# Side-chain swaps in a minibinder against ferredoxin–NADP reductase

The target was ferredoxin–NADP reductase from *Oenococcus oeni*, a member of a family of electron-transferring flavoenzymes.

Target sequence: MDNEIFDIAIIGAGPAGLFAQFYAGLRELKTALIEATPRIGGQITALYPEKTILDVAGFLGISGRDLVNELKLQTDLVDSKTFLNSEVTNLKKIASHFEIEINHHASFLAKSVIIASGNGSFSPRKIDVPGSSEAEQSGMLTYLLPGLSEVADKDFAVVGGGNTAVDYAVELIDHDCHVSLIHRRDNFRAMESSVTKLKNSRRTNFLTPMKITGLSPKKEKLEIELQSVPDGAVKRVSVDRLIGGFGFTASSRTINQWEEFPEQFNQGFLTNEAQMTSIAGIFAIGDASIYPGKSDLIATAFGEAPTAINQAVNYFDPDRGGPQHSTSLNKKEVFKHDRIKSRYNS

Starting minibinder, 81 residues: SEKVTIRIEGDSPEALEKALYEILERALELGGEVTIEWEGNRLTIRVEGLPKEALERIKELAEKIARETGVKVEIEIKEEK

A model of the two together, with the target as the first chain:
């Protein structure tokens, strides 16, 4: 993104950042949502996708995965840009704008910044063998389960020896997939009941002790080159998808290396009632923010996001006017969504 | 260099979540690299890239959390080759 100037750059695609992106879209702002990892949802989707959350207003219990899916649906209704695999490596003030450096080399400009990232970035641990980059680019190698609604009878391989790989395999066989489970040892470090379920399933093929030595994406299938650990014998299998189940890495943040680094207290950025940090034009919401009386709740972050967006507008465009009433927005593309249309017109 | 492996097990998702957040927050605050594997009622956290004194502080935190929440904690410090 070379010459584009955004109204607001939002750093972090957890629940707070996703809602801020949606609300900014309702204000017709040009926004960039920037996420260091391959996916949205932050810690919830990385760590607790199936956990039921009881204290999000408007839901009588909702899983972390479902909450993020609902937020994604909201962001899909607005004109906004999302940049995954994009670590903000520097933030610098240039005249009346902020320059946001991505991955140590790319950059773009924004009139204001909202920090919505937590204490670190989370990413899946990845395999590094000949052909792994190409396999990932093709979509045939991933590190998270796909959508499961239409995967029946497909051939999956899952690689790994821990609970992540075993849980992926269990979920896939529960959705009528065929699974080749690849591990360099015969034993797995996983819940015994899950391993037993896989051993008792006709849909599971154990490829152990074996390691992956190469990947070759073909037109319709991924070819996996395997090597037997005891004797080095080479075997090749062909699957629709390979999923790496190696757990996650969280790395220390690089935020404290930014040229524009706001004042912190207890690992949160100090904010005023406008959600503005010690640096004019930089705001913080969710777990990134701290102030007297703060509750670290998703519900609190959802209230902070509109405040930060509206105050960012006051910062860079004070003549723009205040937020529109929500019912006046029903004439926009957002109102055309089937769920909103049915609910609103009934 | 040394690493700490912390294995946490329990039937309370809330207790496991608390343990994860507290250990992860402290390790990242100290500049460490953390590997997380979360499976059912078991959580494995590996912390590396920190001096021995900081790893001992992470170990002490994990032991404190185990006493406060009742989760089972196993802690191993290993030199990595």

The site on the target included a stretch from Gly245 to Ser251, part loop and part strand, along with hydrophobic Leu47 and Phe122, polar Asn163, and basic Arg125, Arg185, Arg189 and Arg253. All structures and effects on binding described here were computed, not measured. Each trial modified the best design so far, called the incumbent.

## Trial 1: Arg42 to Glu and Arg46 to Glu

When these swaps were introduced into the starting design, predicted binding remained just as poor. Reversing two charges on the binder's third strand left it, as before, without a reliable placement on the target.

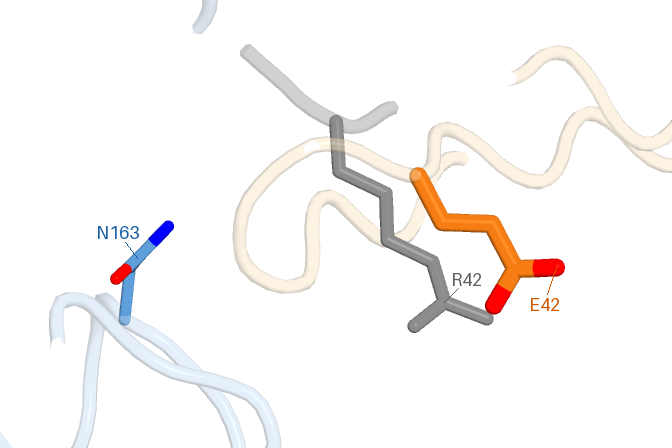
Arg42 to Glu, with the old side chain in gray, the new one in orange and target Asn163 in blue. Throughout, dashed lines are the polar contacts of just the one model drawn; only those that persist from model to model count as bonds in the text.

## Trial 2: Tyr21 to Trp and Trp38 to Phe

This pair probably made no real difference to predicted affinity. One aromatic side chain grew on the first helix and another shrank on the second strand, but no definite binding mode emerged.

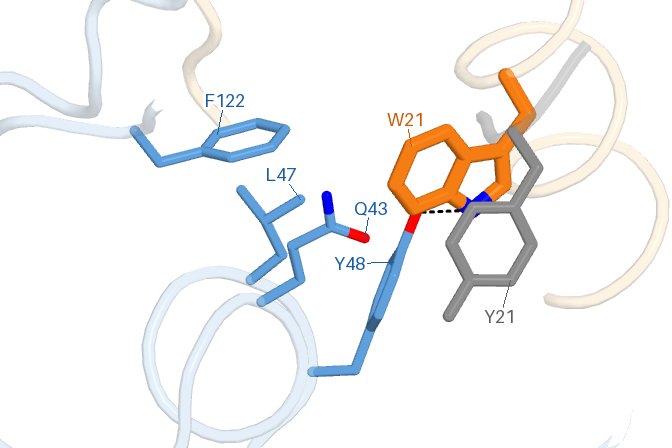
Tyr21 to Trp, with target Gln43, Leu47, Tyr48 and Phe122.

## Trial 3: Thr35 to Tyr, Trp38 to Phe and Glu76 to Arg

Following these swaps, the modelled complex was no more stable. Changing the rings on the second strand and reversing a charge on the fourth left the binder's position unresolved.

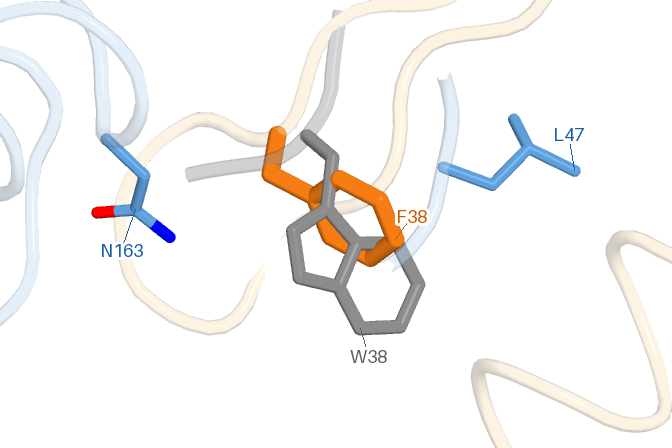
Trp38 to Phe near target Leu47 and Asn163, with the old binder overlaid on the new pose.

## Trial 4: Glu25 to Trp, Thr35 to Tyr and Ile36 to Phe

Relative to the incumbent, this variant was predicted to be an equally poor binder. Three added aromatic side chains offered more surface to bury, yet produced no dependable interface.

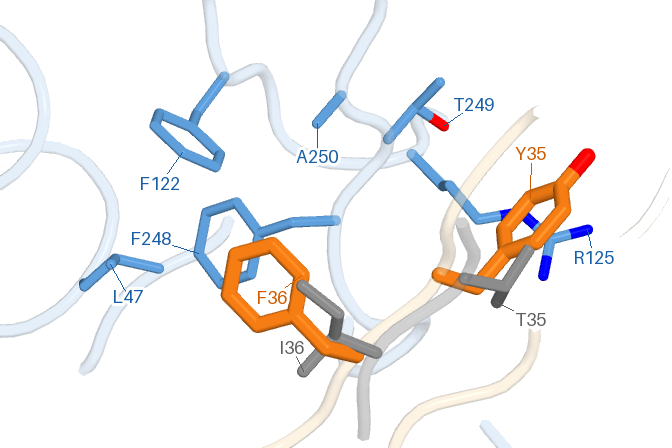
Ile36 to Phe and Thr35 to Tyr, with target Leu47, Phe122, Arg125 and Phe248 through Ala250.

## Trial 5: Leu20 to Asn and Leu28 to Trp

When these swaps entered the first helix, computed binding held at the same low level. Trading two leucines for an amide and a bulky ring did not settle the docking, and the starting design remained the incumbent.

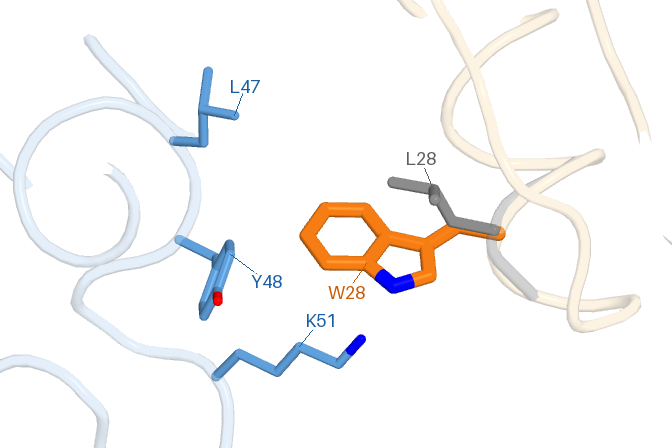
Leu28 to Trp near target Leu47, Tyr48 and Lys51, with the old binder overlaid on the new pose.

## Trial 6: Ile36 to Phe and Trp38 to Phe

The prediction for this pair was a probable gain in affinity, and both swaps were carried forward. The binder's placement was still uncertain, so contacts could not explain the gain. Each swap had already appeared in other combinations without benefit, suggesting that the two phenylalanines worked together or that their earlier companions had masked an effect.

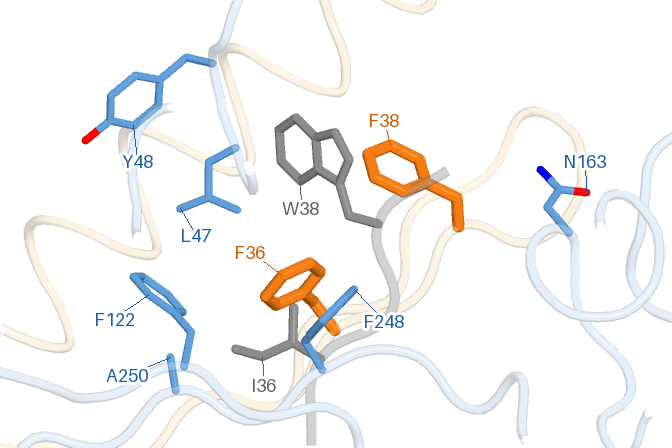
Ile36 to Phe and Trp38 to Phe, with target Leu47, Tyr48, Phe122, Asn163, Phe248 and Ala250.

## Trial 7: Glu25 to Arg and Glu29 to Tyr

Following these swaps in the first helix, the complex was predicted to be more stable, and the variant became the incumbent. For the first time the binder took a well-defined position. Its Arg25 formed a salt bridge with target Asp296, hydrogen-bonded to the backbone of Asp287, and lay against Asn119 and Gln267. Binder Tyr29 rested on target Gln264 and Gln267.

Replacing an acid with a base near an aspartate plausibly turned repulsion into attraction, although neither swap was tested alone.

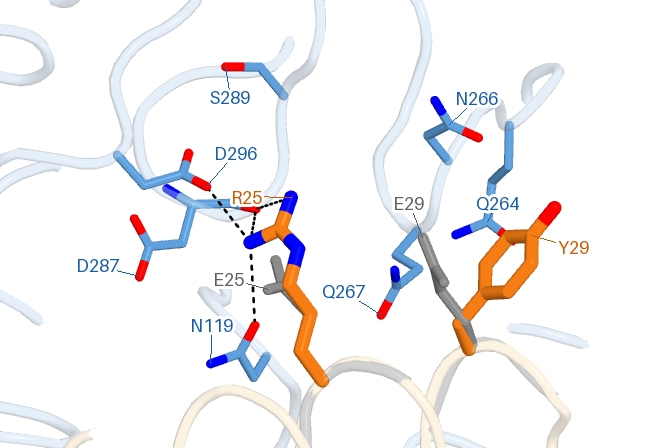
Glu25 to Arg and Glu29 to Tyr near target Asn119, Gln264, Gln267, Asp287 and Asp296, with the old binder overlaid on the new pose.

## Trial 8: Arg25 to Met, Leu28 to Val, Thr35 to Tyr, Leu50 to Val and Thr69 to Leu

Relative to the incumbent, this set made a far poorer binder in the prediction, and it was discarded. The defined binding mode vanished. In the incumbent, binder Arg25 had paired with target Asp296, Leu28 had touched target Asn119, Ala250 and Ser251, and Thr35 had hydrogen-bonded to target Thr249. Binder Leu50, in a loop, and Thr69, in the second helix, had made no consistent contact.

Methionine cannot form a salt bridge, which may have contributed, but the loss could not be assigned to one swap.

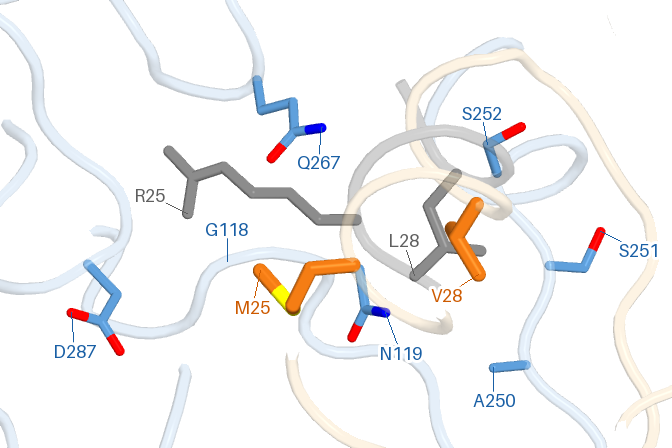
Leu28 to Val and Arg25 to Met, with target Asn119, Ala250 through Ser252, Gln267 and Asp287.

## Trial 9: Thr35 to Tyr, Arg46 to Glu, Val71 to Ile and Glu74 to Lys

When these swaps were introduced, predicted binding improved, and all four were kept. On the binder's second strand, Thr35 had touched target Arg125 and hydrogen-bonded to Thr249. Tyrosine gave up that bond but retained the arginine contact, spread onto target Gly247 and Phe248, and hydrogen-bonded to the Gly247 backbone. On the third strand, binder Arg46 had held a positive charge near target Arg125, whereas glutamate formed a salt bridge with it.

Binder positions 71 and 74 made no lasting target contact, so broader packing and better-matched charge were the likelier, though inseparable, causes. The gain came even as binder Arg42 neared the similarly charged target Arg185, and binder Arg25 and Tyr29 lost packing contacts.

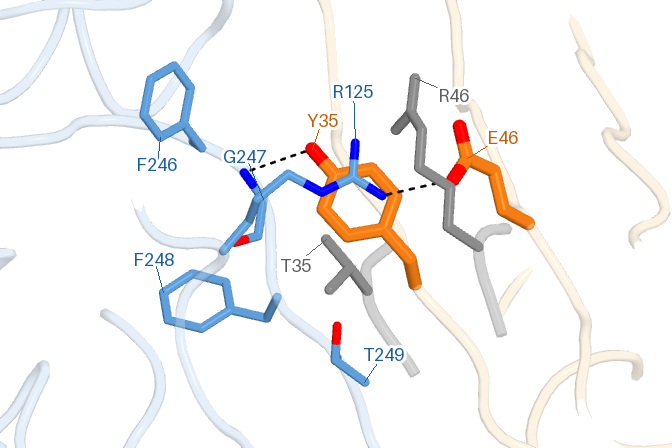
Thr35 to Tyr and Arg46 to Glu, with target Arg125 and Phe246 through Thr249.

## Trial 10: Leu28 to Val

This swap probably left computed affinity about the same, and it was not kept. Leucine on the first helix had touched target Ala250. With the shorter valine, contact extended to target Ser251 and Ser252, including a backbone hydrogen bond to the latter, while binder Glu37 lost contact with target Phe246. Valine alone therefore seemed unlikely to explain the large loss in trial 8.

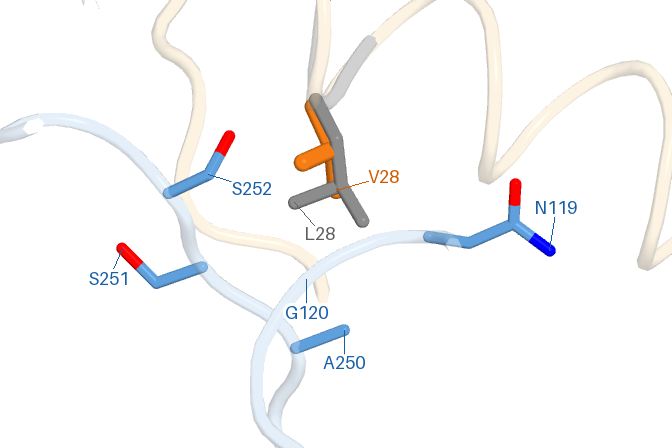
Leu28 to Val near target Asn119, Gly120 and Ala250 through Ser252, with the old binder overlaid on the new pose.

## Trial 11: Ile8 to Phe and Thr44 to Tyr

Following these swaps, the modelled complex was about equally stable, and the incumbent stood. Neither position, on the first and third strands, engaged the target consistently before or after. Elsewhere, binder Arg42 moved clear of target Arg185 and Arg189, and binder Tyr35 lost its hydrogen bond to target Gly247.

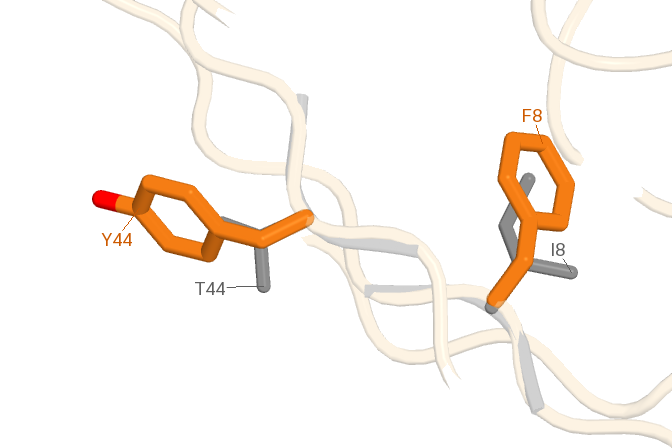
Ile8 to Phe and Thr44 to Tyr, with the old binder overlaid on the new pose and no target residue close enough to draw.

## Trial 12: Tyr21 to Trp

Relative to the incumbent, this swap gave a roughly equivalent binder in the prediction and was set aside. Tyrosine on the first helix had leaned on target Leu47. The larger tryptophan also reached target Gln43, Asn119 and Phe122 and hydrogen-bonded to Tyr48, while binder Glu37 parted from target Phe246. The contacts did not explain why the wider footprint brought no gain.

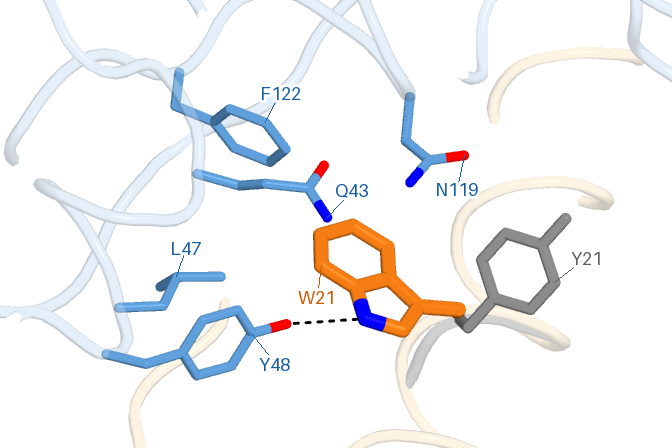
Tyr21 to Trp near target Gln43, Leu47, Tyr48, Asn119 and Phe122, with the old binder overlaid on the new pose.

## Trial 13: Val34 to Tyr

When this swap entered the second strand, predicted binding declined, and valine was retained. Tyrosine preserved the main-chain hydrogen bond with target Ala250 and added packing against it. However, binder Glu33 lost contact with target Thr249, and binder Tyr35 lost both its packing on target Phe248 and its bond to Gly247.

The bulky ring may have disturbed the fit of its neighbours. The Gly247 bond had disappeared without evident cost in trial 11, making the lost packing the more plausible cause.

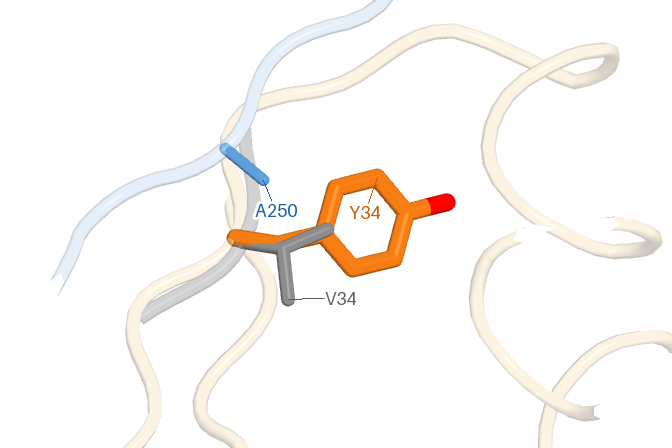
Val34 to Tyr near target Ala250, with the old binder overlaid on the new pose.

## Trial 14: Lys59 to Ala

This swap probably had no real effect on predicted affinity and was not adopted. Neither side chain at this second-helix position made persistent target contact. Binder Tyr21 and Arg25 gained contacts with target Asn119, while binder Glu46 lost its salt bridge to target Arg125. Either these shifts offset each other or the bridge contributed only modestly.

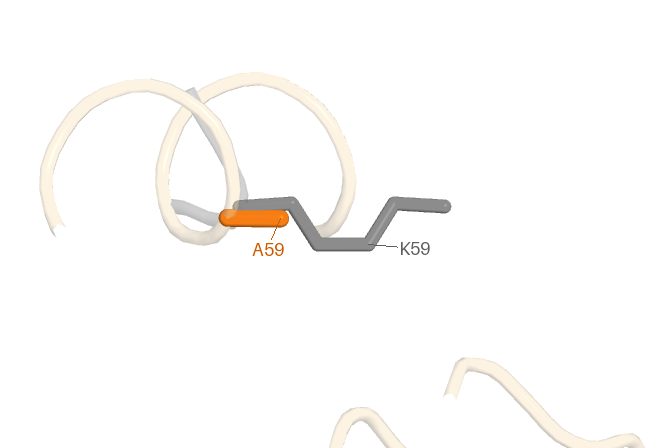
Lys59 to Ala, with the old binder overlaid on the new pose and no target residue close enough to draw.

## The final design and the target's preferences

The best design came from trial 9. It carried Glu25 to Arg, Glu29 to Tyr, Thr35 to Tyr, Ile36 to Phe, Trp38 to Phe, Arg46 to Glu, Val71 to Ile and Glu74 to Lys. It was predicted to bind far better than the start, although its modelled interface remained weak.

Final sequence: SEKVTIRIEGDSPEALEKALYEILRRALYLGGEVYFEFEGNRLTIEVEGLPKEALERIKELAEKIARETGIKVKIEIKEEK

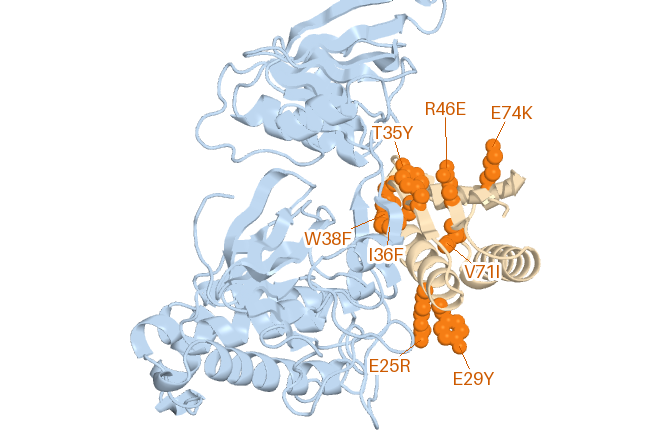
The final complex, with the target in pale blue, the binder in pale orange and side chains differing from the start as orange spheres.

The predictions favored an interface built around the binder's second strand and the loop after it. Binder Val34, Phe36, Phe38 and Gly40 made main-chain hydrogen bonds with target Ala250, Phe248, Asn163 and Arg189, respectively. Aromatic side chains filled out this arrangement: Tyr35 against target Arg125, Gly247 and Phe248, Phe36 against target Phe122 and Phe248, and Phe38 against target Asn163. From the first helix, Tyr21, Leu24 and Leu28 added nonpolar contact, with tryptophan tolerated at 21 and valine at 28.

Acidic partners appeared to suit the site, as binder Glu9, Glu33 and Glu46 paired with target Arg189, Arg253 and Arg125. Binder Arg25 and Tyr29 were favored as a pair, though neither held a steady contact in the final complex. Extra rings away from the interface offered no computed benefit. Above all, the predictions favored keeping the second strand closely seated, with aromatic residues at 35, 36 and 38, and avoiding a bulky ring at 34.